# Nanobody mutations against an AfsR/SARP family regulator

The target is an AfsR/SARP family transcriptional regulator from *Micromonospora echinofusca*, possibly a single domain of it. The binder is a 123-residue nanobody, numbered sequentially along its chain.

Target sequence: MEDRLEAELACGRHREITPELEILTATEPLRERLCHQFMLALYRSGRQVDALRVYRRTREALIDGLGLEPGRSLQELQHRILEHDTKIQVPALVG

Starting nanobody: QVQLVETGGGLVQAGGSLRLSCVASGGSISNYLVGWFRQAPGKERDFVAGIVGRSGSLYYQDSVKGRFTISRDNAKNTVYLQMNSLKPEDTAVYYCKARELLGLLGPGYYSVWGRGTLVTVSS

Co-folded model of the target and the binder:
Amino acid sequence: MEDRLEAELACGRHREITPELEILTATEPLRERLCHQFMLALYRSGRQVDALRVYRRTREALIDGLGLEPGRSLQELQHRILEHDTKIQVPALVG
Amino acid sequence: QVQLVETGGGLVQAGGSLRLSCVASGGSISNYLVGWFRQAPGKERDFVAGIVGRSGSLYYQDSVKGRFTISRDNAKNTVYLQMNSLKPEDTAVYYCKARELLGLLGPGYYSVWGRGTLVTVSS
């Protein structure tokens, strides 16, 4: 599941998988890799405010459910989205 | 709004077992992230175990892995904490907490706490 979603993100299919990621993360809000993929899909779709909301809600769920802060990978993604880092944009596809 | 009532606390000897119950009303536990927390005297509430109501995914603090088991019965709308091999350091008030599963782009959510149940483990 997550490996397929990762491959689809690498292929620039962020808009196609966003509805699926919304359902999956609603069911599994503590699975940080899914939340990371959802944040990326949203960000690459031009929905950076929504990507930051996903981070905030994931952090809230982790604190409420496990008493833990998010892992480094998710925190780094949030920081890069705030800095509008082009390194996390989709590479241009030959079209 | 969901309401939670914990039961099953009491006095038990070290090495013994207890089962705590968290009975929910006003909402189905399948719509919540439900967790057990505990608070020893003079300390903050600490996470013990949790269950994602929709998926059934389980989470445990390292100090209780292998000794405690969280489970649920959807028909009784109840989450359980089976506590085995109890130690004096497990002495605490145990609280059940429920957080709504509203999706990460959904409206704001809230959490509710139960009233707690005292577990005393004597040496």
């Amino acid at each position: 599941m997550e490996d397929r979603l990762e491959a689809e993100l690498a292929c620039g299919r962020h808009r196609e998988i966003t509805p699926e990621l919304e359902i999956l993360t609603a069911t599994e809000p503590l699975r940080e890799r899914l939340c990371h993929q959802f944040m990326l899909a949203l960000y690459r779709s031009g929905r950076q405010v929504d990507a930051l909301r996903v981070y905030r809600r994931t952090r809230e769920a982790l604190i409420d459910g496990l008493g833990l802060e998010p892992g480094r990978s998710l925190q780094e993604l949030q920081h890069r989205i705030l800095e509008h880092d082009t390194k996390i944009q989709v590479p241009a596809l030959v079209g | 709004q969901v309401q939670l009532v914990e039961t099953g606390g009491g006095l038990v000897q070290a090495g013994g077992s207890l089962r705590l119950s968290c009975v929910a009303s006003g909402g189905s536990i399948s719509n919540y992230l439900v967790g057990w927390f505990r608070q020893a005297p003079g300390k903050e509430r600490d996470f013990v175990a949790g269950i994602v109501g929709r998926s059934g995914s389980l989470y445990y603090q390292d100090s209780v892995k292998g000794r405690f088991t969280i489970s649920r019965d959807n028909a009784k709308n109840t989450v359980y904490l089976q506590m085995n091999s109890l130690k004096p350091e497990d002495t605490a008030v145990y609280y059940c907490k429920a957080r709504e599963l509203l999706g990460l782009l959904g409206p704001g959510y809230y959490s509710v706490w139960g009233r707690g149940t005292l577990v005393t483990v004597s040496s």

The site on the target is mostly helical, with a loop at Glu28 to Arg31. It mixes nonpolar residues (Leu30, Phe38, Val54, Leu66) with charged ones (Glu28, Arg57, Glu60, Asp64). All structures and binding effects here are computed, and none is measured.

Each design mutates the reference, the best nanobody so far, beginning with the starting sequence.

## Design 1: Leu33Met and Tyr59Leu

Once Leu33Met and Tyr59Leu are introduced, the nanobody is predicted to bind far more weakly. In the reference, CDR1 Leu33 touches target Leu30 and Gly65, while CDR2 Tyr59 covers target Leu30 and Leu66. The variant has no reliable pose. Both replacements are nonpolar, so shape may matter on this patch.

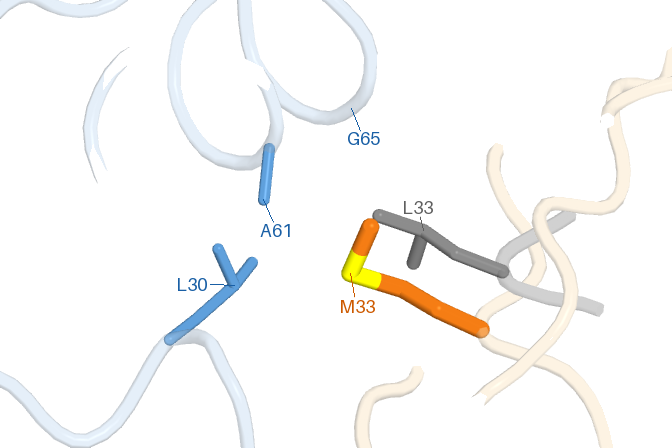
Leu33Met near target Leu30, Ala61 and Gly65, with the old side chain gray, the new one orange and target residues blue. In every panel, a dashed line is a polar contact in that particular model; the discussion ignores those that don't recur across predictions.

## Design 2: Gly103Ile and Leu105Arg

With Gly103Ile and Leu105Arg in CDR3, the binder is predicted to underperform the reference. Gly103 only grazes the target, whereas Leu105 nestles against target Phe38, Leu42, Asp50 and Val54. No dependable pose emerges. Arginine may suit that largely nonpolar patch poorly, or isoleucine may restrict the loop.

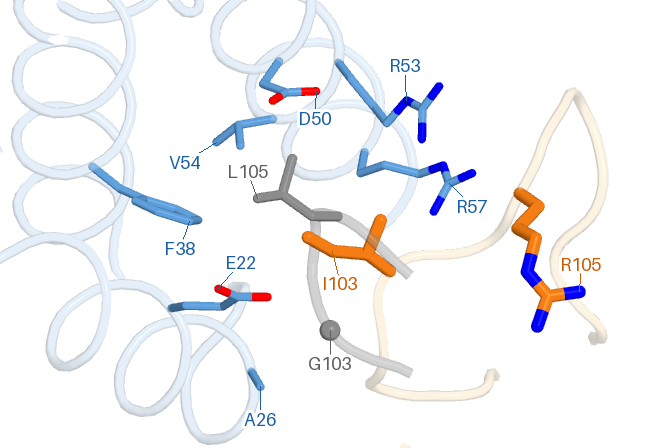
Leu105Arg and Gly103Ile, overlaid on the reference pose, near target Ala26, Phe38, Val54 and Arg57.

## Design 3: Ser57Phe and Gly106Asp

Following Ser57Phe and Gly106Asp, the target is expected to be bound less well. In the reference, CDR2 Ser57 hydrogen-bonds to target Glu28, and the backbone of CDR3 Gly106 bonds to target Arg57. The variant's placement is uncertain, but phenylalanine cannot replace serine's hydroxyl bond.

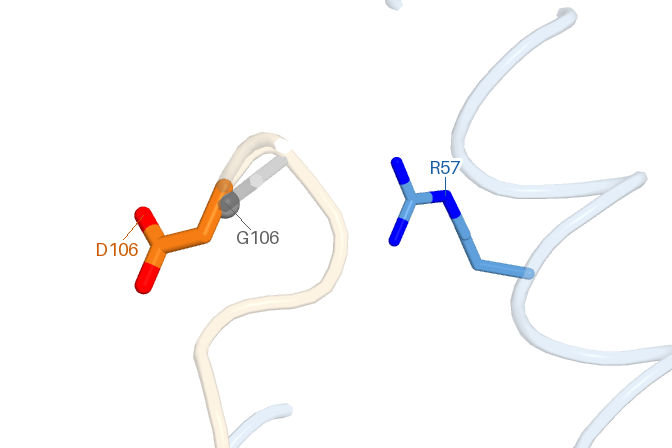
Gly106Asp beside target Arg57.

## Design 4: Ser57Ala and Leu105Thr

The modelled interaction with the Ser57Ala, Leu105Thr variant suffers badly, and no trustworthy pose is found. Alanine removes the hydroxyl that bonds to target Glu28, while threonine offers less nonpolar surface to target Phe38 and Val54. Either could be responsible.

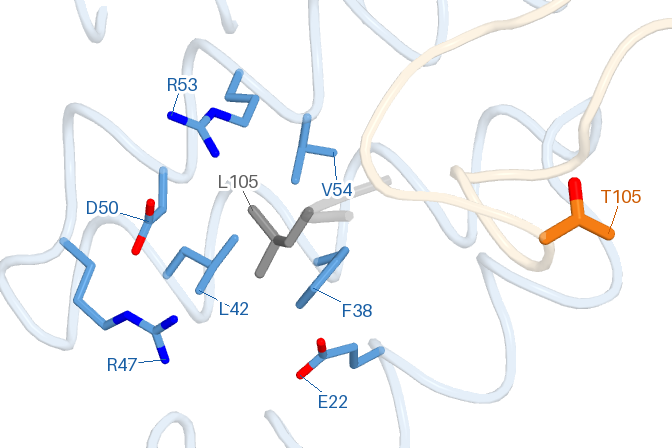
Leu105Thr, overlaid on the reference pose, near target Phe38, Leu42, Asp50 and Val54.

## Design 5: Leu33Tyr and Val52Asn

Once Leu33Tyr and Val52Asn are introduced, the nanobody becomes a tighter binder in the prediction. Tyr33 keeps leucine's contacts with target Leu30 and Gly65 and adds a hydrogen bond to the Gly65 backbone. In CDR2, Val52 only brushed the target, but Asn52 bonds to target Glu28 and the Thr27 backbone.

Both mutations supply polar partners, which plausibly explains the gain, though their shares are unknown. This design becomes the reference.

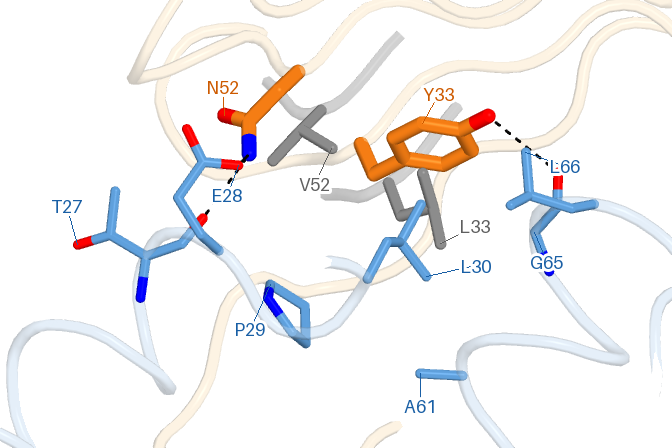
Leu33Tyr and Val52Asn near target Thr27, Glu28, Leu30 and Gly65.

## Design 6: Arg54Leu and Leu104Ile

With Arg54Leu and Leu104Ile in place, the binder falls short of the reference in predicted binding. CDR2 Leu54 rests on target Thr27, as arginine did. CDR3 Ile104 keeps target Val54 and Arg57, trades Thr25 for Phe38 and Thr58, and bonds to Arg57 through its backbone. These contacts do not explain the decline, and the pair is dropped.

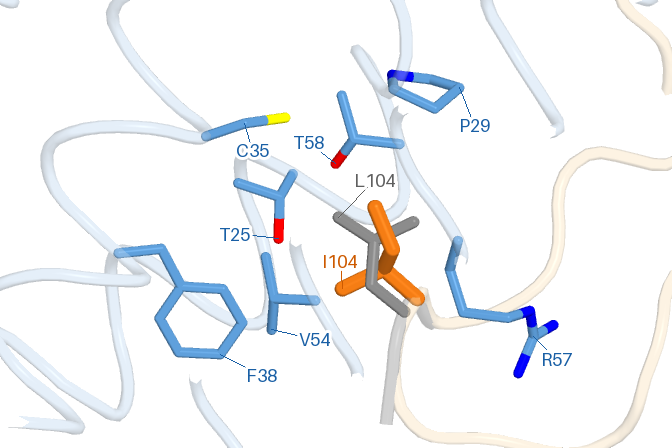
Leu104Ile among target Thr25, Phe38, Val54, Arg57 and Thr58.

## Design 7: Ser57Lys and Gly106Asp

Following Ser57Lys and Gly106Asp, the target is predicted to be bound much less well. Despite its opposite charge, Lys57 scarcely reaches target Glu28, and serine's hydrogen bond is gone. Asp106 keeps the backbone bond to target Arg57 without forming a salt bridge, while binder Pro107 loses its own bond to that arginine. The new charges appear to go unpaired.

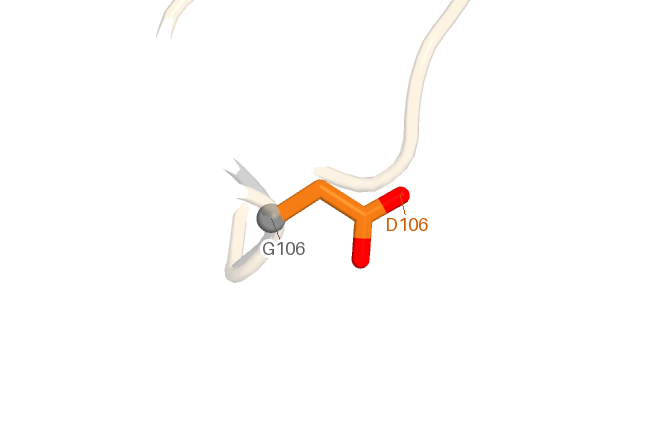
Gly106Asp, with no target residue near enough to draw.

## Design 8: Arg99Phe, Leu104Ile and Gly106Ser

The computed interaction with the Arg99Phe, Leu104Ile, Gly106Ser variant benefits. In CDR3, Phe99 gives up arginine's salt bridge to target Asp64, but still touches Ala61 and Asp64 and now reaches Pro29. Ile104 again gains target Phe38, Thr58 and a backbone bond to Arg57. Ser106 preserves glycine's backbone bond to that arginine.

Elsewhere, binder Tyr109 gains a hydrogen bond to target Asp64. Binder Lys97 and Pro107 each lose a hydrogen bond, and Leu105 leaves target Leu42. Broader nonpolar packing may outweigh these losses, but no single mutation can be credited. All three carry forward.

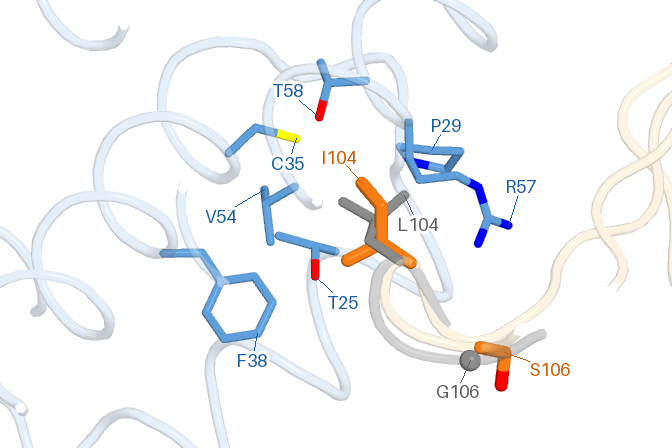
Leu104Ile and Gly106Ser near target Phe38, Val54, Arg57 and Thr58.

## Design 9: Tyr59Glu, Leu101Asp and Leu105Val

Once Tyr59Glu, Leu101Asp and Leu105Val are introduced, predicted binding becomes far weaker, with no credible pose. Acids replace the side chains covering target Leu30 and Leu66 (Tyr59) and Pro29 (CDR3 Leu101), and valine shortens the reach toward target Phe38. All three plausibly erode hydrophobic packing.

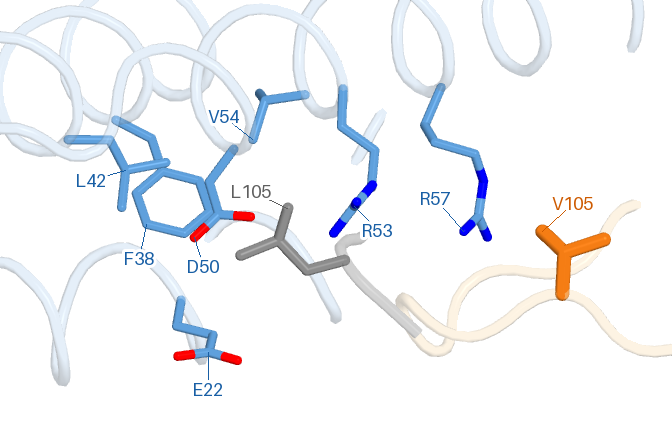
Leu105Val, overlaid on the reference pose, near target Phe38, Asp50, Arg53 and Val54.

## Design 10: Leu101Phe and Pro107Arg

With Leu101Phe and Pro107Arg in CDR3, the binder is expected to lag far behind the reference. Phe101 keeps target Pro29 and adds Arg57, and Arg107 makes a backbone bond to target Arg57, which proline only skimmed. However, binder Phe99 loses target Pro29, and binder Arg54 loses Thr27. The larger ring may crowd Phe99, though the contacts hardly account for so large a drop.

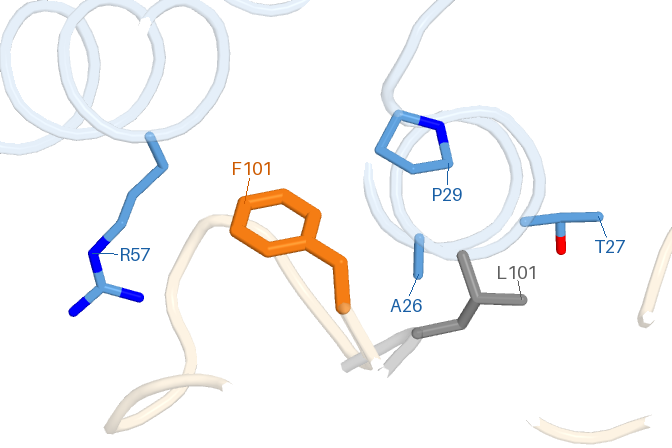
Leu101Phe near target Ala26, Thr27, Pro29 and Arg57.

## Design 11: Ser57Lys and Leu105Gln

Following Ser57Lys and Leu105Gln, the target is predicted to be held far more weakly, and the pose is unresolved. Serine's hydroxyl no longer meets target Glu28, and a polar amide replaces the leucine against target Phe38 and Val54. Both changes may cost useful contacts.

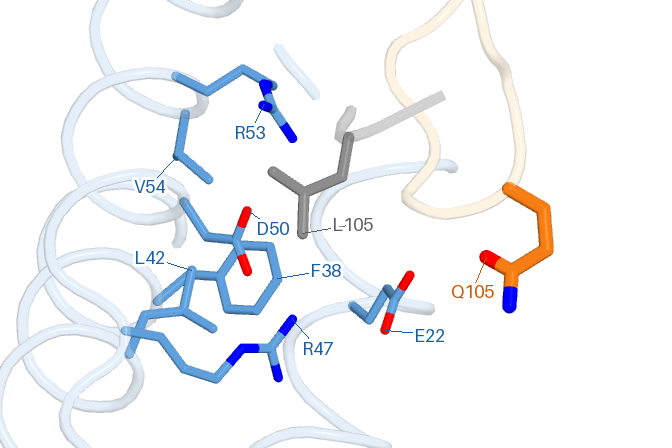
Leu105Gln, overlaid on the reference pose, near target Phe38, Asp50, Arg53 and Val54.

## Design 12: Lys97Asn, Leu102Ile and Leu105Lys

The predicted interaction with the Lys97Asn, Leu102Ile, Leu105Lys variant suffers severely, leaving no convincing pose. All three positions lie in CDR3. Asparagine cannot keep Lys97's salt bridge to target Asp64, and Lys105 brings a charge to the patch around target Phe38. Leu102 only grazed target Ala26, so its replacement seems a less likely cause.

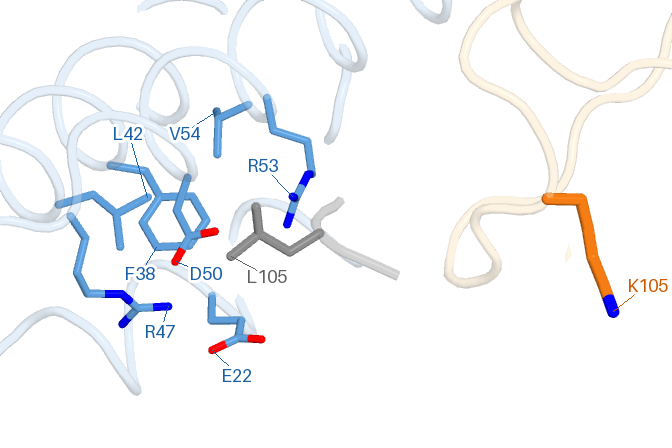
Leu105Lys, overlaid on the reference pose, near target Phe38, Asp50, Arg53 and Val54.

## Design 13: Arg54Leu and Ser57Arg

Once Arg54Leu and Ser57Arg are introduced, the nanobody is predicted to bind more tightly. Leu54 keeps the contact with target Thr27. Binder Arg57 replaces serine's hydrogen bond with a salt bridge to target Glu28, and lies against target Arg31 despite their like charges.

Lysine made no such bridge in design 7, so arginine's reach and flat guanidinium may matter beyond its charge. The two mutations are not separated here, and both enter the reference.

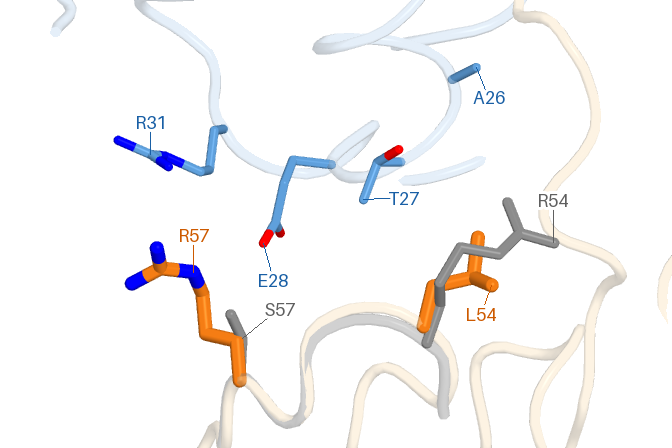
Ser57Arg and Arg54Leu near target Thr27, Glu28 and Arg31.

## Design 14: Arg57Gly, Phe99Ile and Pro107Ser

With Arg57Gly, Phe99Ile and Pro107Ser in place, the binder greatly underperforms the reference in the model. Gly57 forfeits the bridge to target Glu28. Ile99 retains target Asp64 but loses Pro29 and Ala61, and Ser107 makes no lasting contact. Binder Ile104 also shifts from target Phe38 and Val54 to Pro29, suggesting that both CDR2 and CDR3 lose grip.

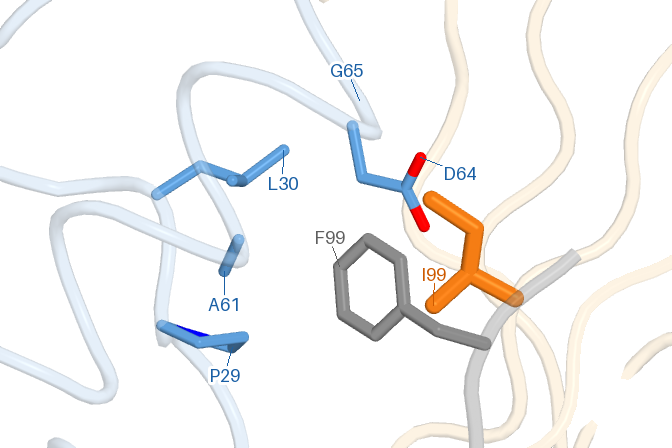
Phe99Ile near target Pro29, Ala61 and Asp64.

## Design 15: Phe99Lys and Tyr109Lys

Following Phe99Lys and Tyr109Lys, the target is expected to be bound far less well. Lys99 forms a salt bridge to target Asp64 but gives up the ring's packing. CDR3 Tyr109 lay against target Arg57 and Glu60 and bonded to Asp64 and the Glu60 backbone, whereas Lys109 has no stable partner.

The pose shifts, pulling binder Leu101 off target Pro29 and Ile104 off Phe38 and Val54. One salt bridge apparently cannot replace two rings.

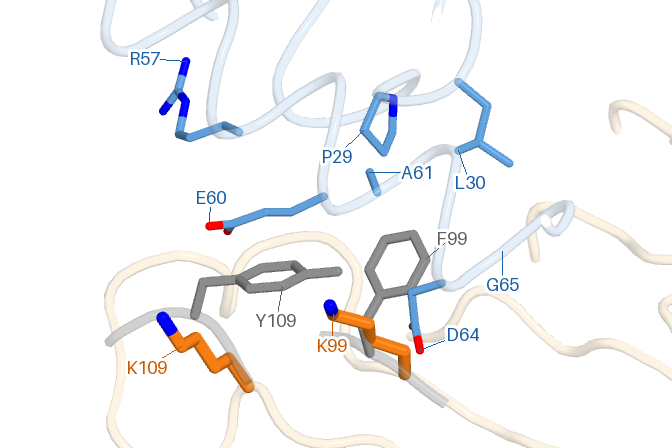
Phe99Lys and Tyr109Lys near target Pro29, Arg57, Glu60 and Asp64.

## Design 16: Gly103Pro and Ile104Thr

The modelled interaction with the Gly103Pro, Ile104Thr variant suffers. Pro103, like glycine, hardly touches the target. Thr104 keeps none of isoleucine's contacts with target Phe38, Val54, Arg57 and Thr58. Binder Leu105 also loses target Phe38, and Ser106 loses its bond to target Arg57. Either threonine's polarity or proline's rigidity could unseat the loop.

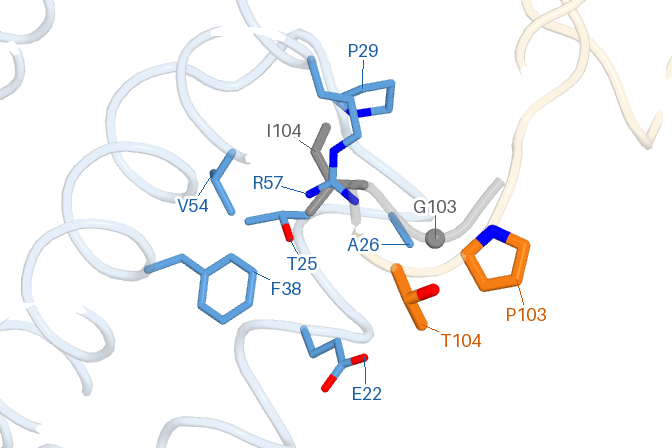
Ile104Thr and Gly103Pro near target Ala26, Phe38, Val54 and Arg57.

## The resulting nanobody

Design 13 is the best overall, with a confidently modelled interface and far better predicted binding than the start. It carries Leu33Tyr, Val52Asn, Arg54Leu, Ser57Arg, Arg99Phe, Leu104Ile and Gly106Ser. Arg54Leu and Leu104Ile fared worse as a pair in design 6, so their value may depend on the accompanying mutations.

Final sequence: QVQLVETGGGLVQAGGSLRLSCVASGGSISNYYVGWFRQAPGKERDFVAGINGLSGRLYYQDSVKGRFTISRDNAKNTVYLQMNSLKPEDTAVYYCKAFELLGILSPGYYSVWGRGTLVTVSS

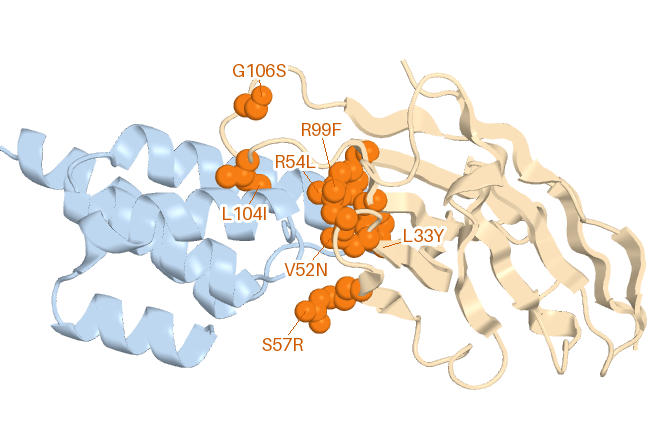
The final complex, with the target pale blue, the binder pale orange and mutated side chains as orange spheres.

## What this target wants from a binder

In CDR3, the predictions favor aliphatic side chains, Ile104 and Leu105, against target Phe38 and Val54, with backbone bonds from binder 104 and 106 to target Arg57. They favor Phe99 and Leu101 over target Pro29, and Lys97 and Tyr109 as partners for target Asp64.

In CDR2, they favor hydrogen-bond donors around target Glu28: Asn52, Ser55 and the salt-bridging Arg57. Binder Tyr33, Tyr59 and framework Phe47 provide aromatic cover for target Leu30, Gly65 and Leu66.

The predictions disfavor shorter, polar or charged replacements for binder Leu105, threonine at 104, aspartate at 106, lysine or nonpolar residues at 57, and loss of the rings at 59, 99 and 109. Because mutations always come in groups, these preferences are inferred from combinations.